Q: What is the target?

A: It is TGBp1, a movement and silencing protein from Strawberry mild yellow edge-associated virus, or possibly one domain of it.

Q: The target sequence is: MVEFTKRLLLERNFERTNRPITGPIVVHAVAGAGKSSVINTVSLTFQLICWTTLPEEKASFNCLHLRHLDGPAFPGAFVDEYQLADTDLSEAAFLFGDPLQYPGPAAQVPHFVKLFSHRCGLNSASLIRELGIAFEASKLDSVQHLDPYSSDPEGTILAFEPEVQAALASHSLDFLCLDEFRGKQWPVCTLYVSTKNLCDLDRPSVYVALTRHYERLLIMSFDAADTSA

The starting nanobody, numbered sequentially like the target, is: QVQLQESGGGLVQAGGSLRLSCTTSGFDLFGFNSSWFRQAPGEEREFVGAIRWINDSTYYADSVKGRFTISRDNAKNTFYLQMNSLKTEDTAVYYCAAVAGRDLRDESLSYWGQGTQVTVSS

The predicted pose of the binder on its target:
Amino acid sequence: MVEFTKRLLLERNFERTNRPITGPIVVHAVAGAGKSSVINTVSLTFQLICWTTLPEEKASFNCLHLRHLDGPAFPGAFVDEYQLADTDLSEAAFLFGDPLQYPGPAAQVPHFVKLFSHRCGLNSASLIRELGIAFEASKLDSVQHLDPYSSDPEGTILAFEPEVQAALASHSLDFLCLDEFRGKQWPVCTLYVSTKNLCDLDRPSVYVALTRHYERLLIMSFDAADTSA
Amino acid sequence: QVQLQESGGGLVQAGGSLRLSCTTSGFDLFGFNSSWFRQAPGEEREFVGAIRWINDSTYYADSVKGRFTISRDNAKNTFYLQMNSLKTEDTAVYYCAAVAGRDLRDESLSYWGQGTQVTVSS
Repeated sequence: MVEFTKRLLLERNFERTNRPITGPIVVHAVAGAGKSSVINTVSLTFQLICWTTLPEEKASFNCLHLRHLDGPAFPGAFVDEYQLADTDLSEAAFLFGDPLQYPGPAAQVPHFVKLFSHRCGLNSASLIRELGIAFEASKLDSVQHLDPYSSDPEGTILAFEPEVQAALASHSLDFLCLDEFRGKQWPVCTLYVSTKNLCDLDRPSVYVALTRHYERLLIMSFDAADTSA
Repeated sequence: QVQLQESGGGLVQAGGSLRLSCTTSGFDLFGFNSSWFRQAPGEEREFVGAIRWINDSTYYADSVKGRFTISRDNAKNTFYLQMNSLKTEDTAVYYCAAVAGRDLRDESLSYWGQGTQVTVSS
């Protein structure tokens, strides 16, 4: 099981760091890198129950049938989003996470990393790198900056800033909040933000919002902060 | 916002040494390879060397092998180019870069400093 999983990670283009293995093997993957596919492949091959630290209501919304971890990790366990745990994981075999999407105080230096996304696009990757986040992609996407007062939204509407959410509600626009769009994806998204200078916004929230589309992203910037800077 | 700033450039006599520093802000060095490039007047920019973030492997252009050493200090968000046994041919503007991805020379995945002049006199 352990040696099979290490080989599978390398076959899926995860890279091994310098960290020596002295306990659970820590694996980090960016959005769309194939972390879930690795977990699912091992789960099916060994008939292994895999665990997640995510709340129970989120544990089964993917194609994975992860069970919520409600205490210390069992010996040999696979634990997804490990960095959110407040319990002892030292008996686990593998700890998987995307600390960029789900930041948490228990994040460790990984043994294996994949910074290449198969789902996210080149233009989104360029914006993510402007946030100071190493992120690679090869798929084409479309990212457009539009004026919210002269352009209509398309697809799923995203907003994570309270002031922006209030503005959308006052115009009777339905939107998803961060906790509602995290971990999900759509072909087309429209992101409303207070400023076009995405570096000025909460970095994890922007990262999550930039990784929800796989075809097209419309960024609607109110630019309310330009004169106050 | 990602920013890189070179320092330590100047005038030095042939055979001398200089140490260039690249201080980064707006990101940490995790996930970015740390690279040095240079450009002499009237020439194309050329790769000097790099250190990979994932395992600290170093790579150098043939023209500088054995004379130049790259290192990094992640705690200070800084990486360095130690230049020894300098030659007049090393005269150039030196640029530091943070390179995302596996190709250390891919300029499309790179963020650049503004450059620092190194002049080696005979």

Where do they meet?

A: The site is mostly loops. In the binder's CDR1, F32 lies against target G132, I133 and A134. CDR2 covers target E15 to N18, plus V113 and L115, while CDR3 reaches target N13, E15, R129 and E130. All structures and binding effects here are computed, and none of these nanobodies has been made or assayed.

Q: What does L109W do in the binder's CDR3?

A: Predicted affinity decreases. The leucine only grazes target R129, and with tryptophan the binder has no reliable placement. The bulky ring may be hard to accommodate.

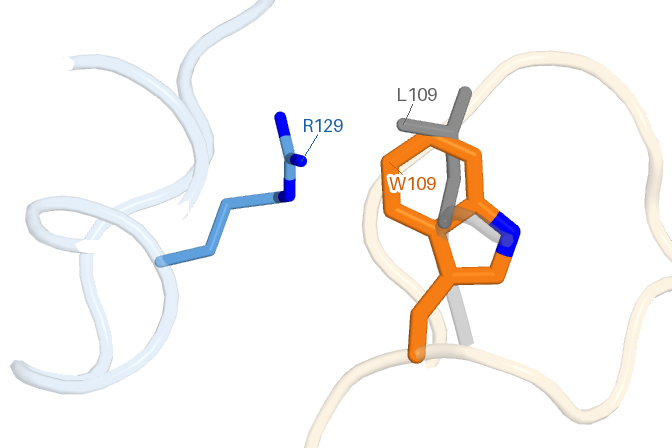
L109W near target R129, with the old side chain gray, the new one orange and target residues blue. Here and below, any dashes link polar atoms that lie close in one sampled model; the text follows the consensus of the predictions, so the two can differ.

Q: And L109Y?

A: Predicted binding is essentially unchanged. Tyrosine rests more fully against target R129 than leucine does, but to no evident benefit, so the starting design remains the baseline.

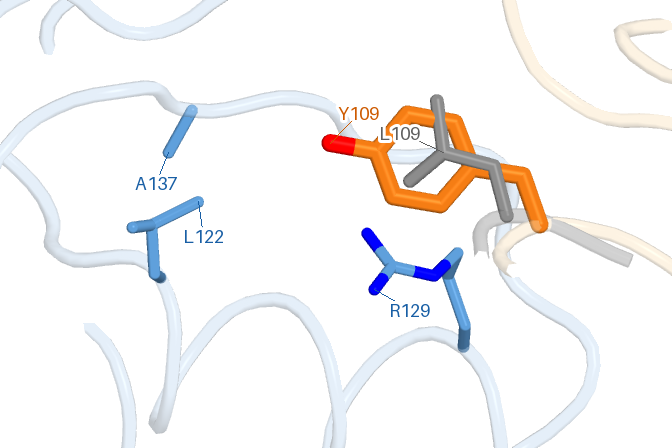
L109Y with target L122, R129 and A137.

Q: What about R102S, also in CDR3?

A: Predicted binding is reduced. The arginine forms a salt bridge with target E15 and a hydrogen bond to the backbone of target N13. Serine is short and uncharged, which may explain why this candidate's pose is uncertain.

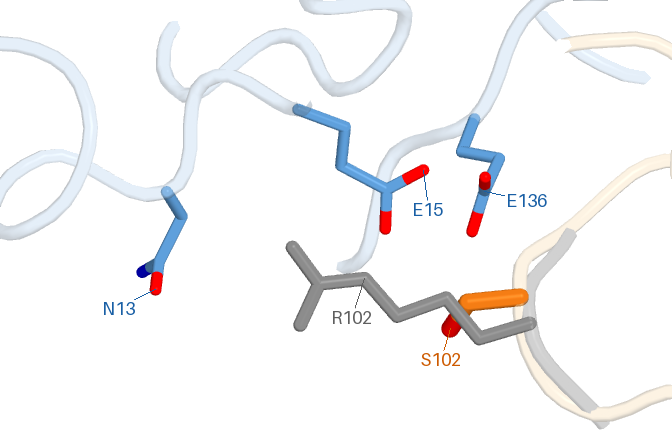
R102S with target N13, E15 and E136.

Q: How does S108D fare in the same loop?

A: Predicted affinity stays about level, and the mutation is not kept. Serine brushes target R129, whereas aspartate finds no lasting partner despite its complementary charge. Binder A100 gains contact with R129, without apparent effect.

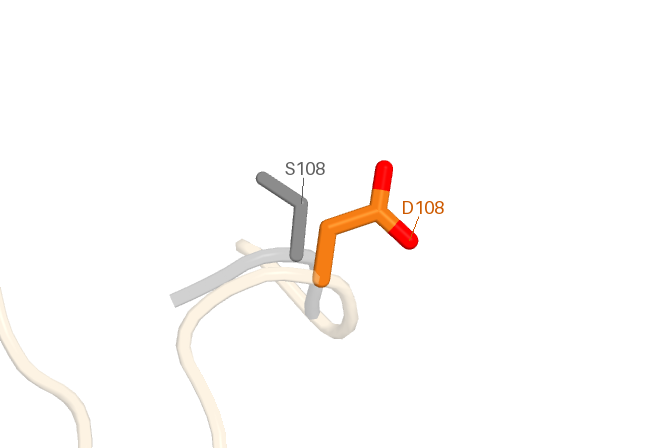
S108D, with no target residue near enough to draw.

Q: What happens with G31I in CDR1?

A: Predicted affinity falls. Glycine sits just within reach of target L115 and A134, and the isoleucine candidate cannot be placed with confidence. A branched side chain may crowd the interface or restrict the loop's shape.

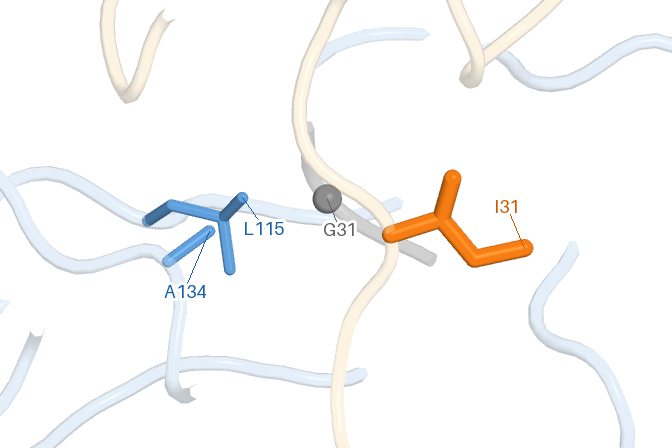
G31I with target L115 and A134.

Q: And I54R in CDR2?

A: Predicted binding is greatly reduced. Isoleucine nestles against target E15, R16 and T17, while arginine leaves the pose unresolved. Although E15 offers an opposite charge, R16 is adjacent, and a compact nonpolar group probably fits better.

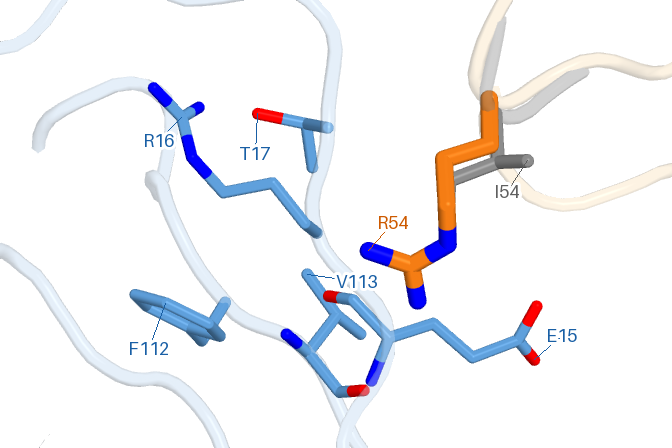
I54R laid onto the baseline's pose, with target E15, R16, T17, F112 and V113.

Q: What does F27N do in CDR1?

A: Predicted affinity increases greatly, and this candidate becomes the baseline. Phenylalanine lies against target G132, whereas asparagine only skims target L131, C199 and R203.

The gains are among its binder neighbours: D28 makes a backbone hydrogen bond to target R203, L29 takes over the contact with G132, and F30 moves from target P110 to L100. Binder Y111 loses its packing against target R129. Replacing the ring with a small polar group seems to let CDR1 settle differently.

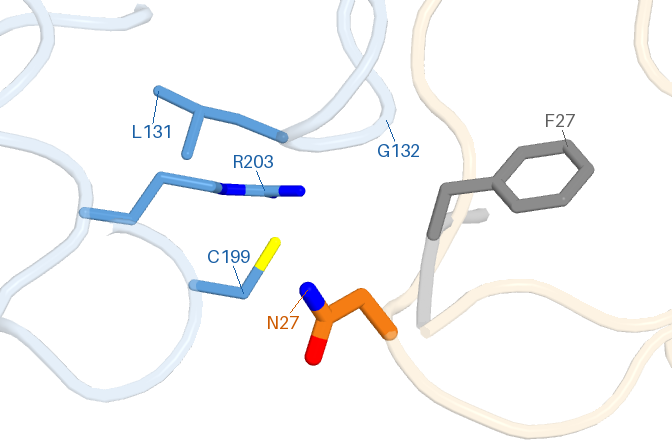
F27N with target L131, G132, C199 and R203.

Q: With F27N in place, what does L109W do?

A: It again lowers predicted affinity. Leucine now rests against target R129, as does tryptophan, but binder I54 loses contact with target V113. The larger ring may shift the binder at CDR2's expense.

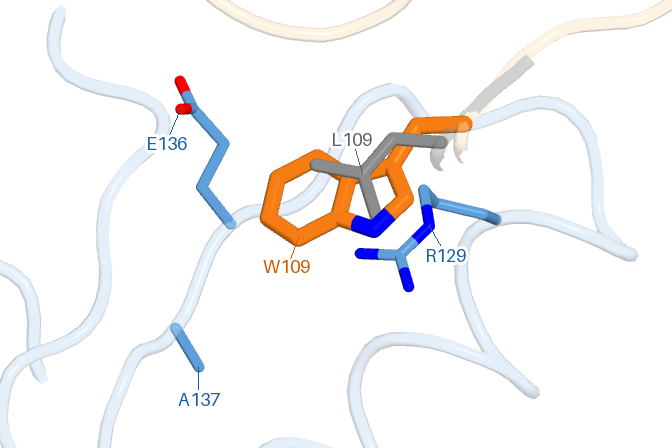
L109W with target R129, E136 and A137.

Q: What about F32I in CDR1?

A: Predicted binding is sharply reduced. Both side chains touch target G132, I133 and A134, while binder A100 shifts from target A134 to R129. These contacts hardly explain so large a loss, though a flat ring may cover this stretch better.

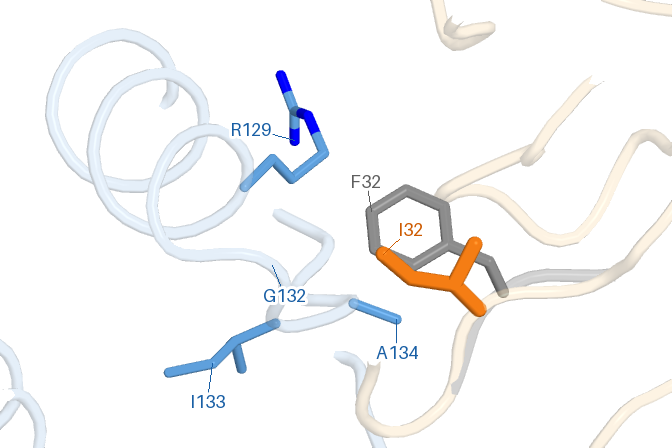
F32I with target R129, G132, I133 and A134.

Q: How does L109V fare?

A: Predicted binding is improved, so the baseline becomes F27N+L109V. Valine gives up leucine's steady contact with target R129, and binder F32 gains one there. The smaller side chain may leave R129 room to meet the ring.

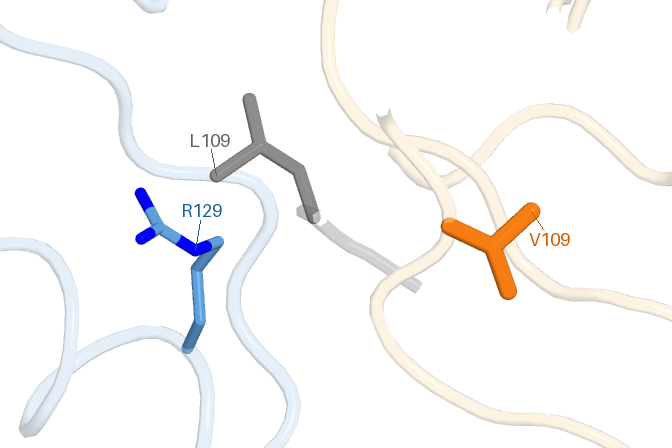
L109V with target R129.

Q: What does N55D do in CDR2?

A: Predicted affinity drops steeply. Asparagine sits against target T17 and has a backbone hydrogen bond to target N18; with aspartate, no dependable pose emerges. Their shapes are similar, so the likely cause is the negative charge or the loss of the amide's hydrogen bond donor.

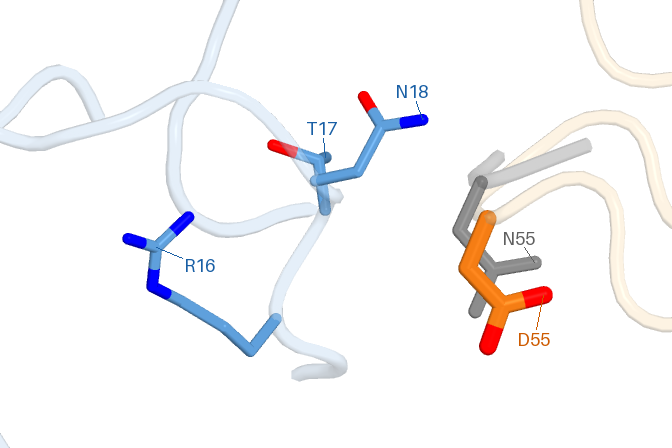
N55D with target R16, T17 and N18.

Q: And R102S on this baseline?

A: The decrease in predicted affinity is large. The salt bridge to target E15 disappears, and serine scarcely reaches target E136. CDR1 changes too: binder N27 gains a hydrogen bond to target R203, but D28 loses its own, and F30 loses its contact with target L100 and its backbone bond to G132. The arginine may help position the whole binder.

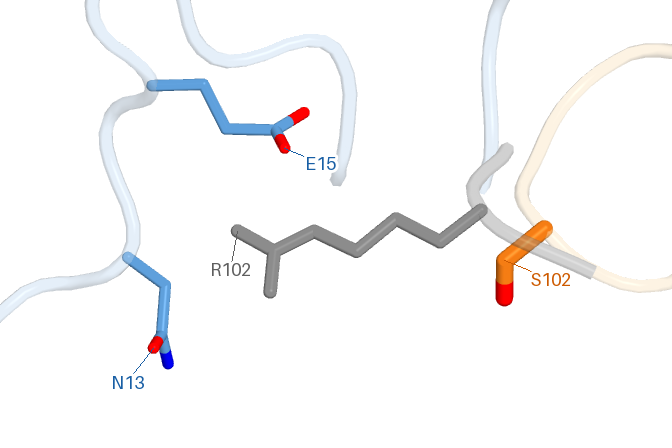
R102S with target N13 and E15.

Q: What about D28H in CDR1?

A: Predicted binding is about the same, and aspartate stays. The hydrogen bond to target R203 survives, presumably because it uses the backbone. Binder F30 loses contact with target I133 at no clear cost.

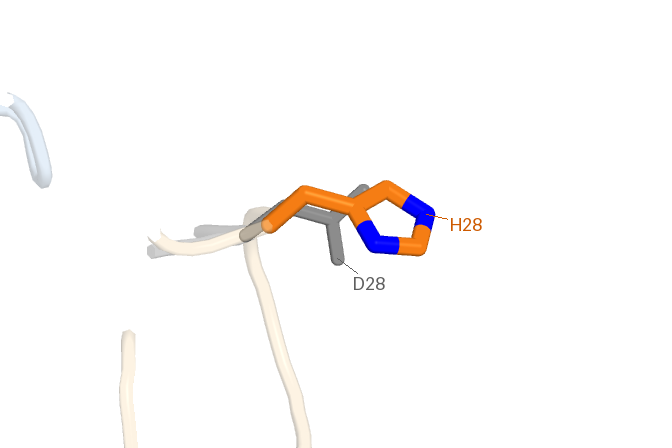
D28H, with no target residue close enough to show.

Q: What happens with F32N?

A: Predicted affinity decreases. Phenylalanine spans target R129, G132, I133 and A134. Asparagine keeps the A134 contact and hydrogen bonds to the G132 backbone, while binder I54 loses target T17. The polar bond apparently cannot make up for the ring's broad coverage.

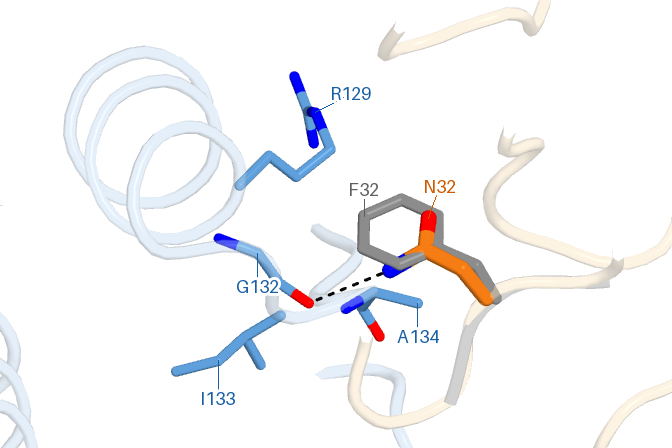
F32N with target R129, G132, I133 and A134.

Q: And R52Y in CDR2?

A: Predicted binding is strongly reduced. Arginine forms a salt bridge with target E15, whereas tyrosine holds no consistent contact, and binder F30 also loses target I133. The missing charge pair is the likeliest cause.

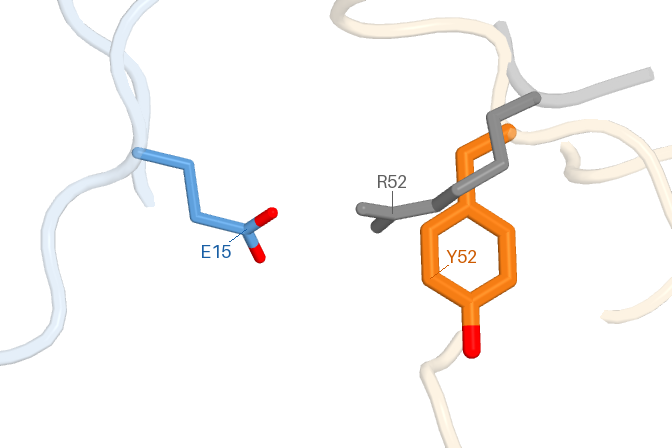
R52Y with target E15.

Q: Which design is best overall?

A: F27N+L109V, whose predicted binding is greatly improved over the start and whose interface is modelled with confidence. Its sequence is: QVQLQESGGGLVQAGGSLRLSCTTSGNDLFGFNSSWFRQAPGEEREFVGAIRWINDSTYYADSVKGRFTISRDNAKNTFYLQMNSLKTEDTAVYYCAAVAGRDLRDESVSYWGQGTQVTVSS

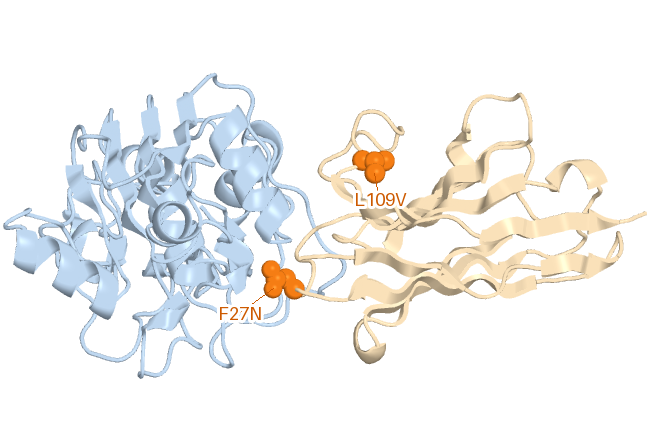
The whole final complex, with the target pale blue, the binder pale orange and the side chains of F27N+L109V as orange spheres.

Q: What does this target want from a binder?

A: The predictions favor arginines at binder positions 52 and 102, both paired with target E15, and phenylalanine at 32, covering target R129 and G132 to A134. Along target E15 to N18, they favor a nonpolar isoleucine at binder position 54 and a neutral asparagine at 55.

Binder F30 also carries the modelled interface, lying against target P99, L100 and I133 and pairing backbones with G132 and A134. Binder W53 meets target V113, and binder Y111 bonds to the backbone of target R129 and E130, though no candidate varies F30, W53 or Y111.

Smaller side chains are favored at binder positions 27 and 109, where asparagine and valine seem to let other residues make the contacts. Position 28 tolerates histidine, and 108 tolerates aspartate in the starting design. The predictions argue against removing either arginine, replacing the ring at 32, or introducing isoleucine at 31, arginine at 54, aspartate at 55 or tryptophan at 109.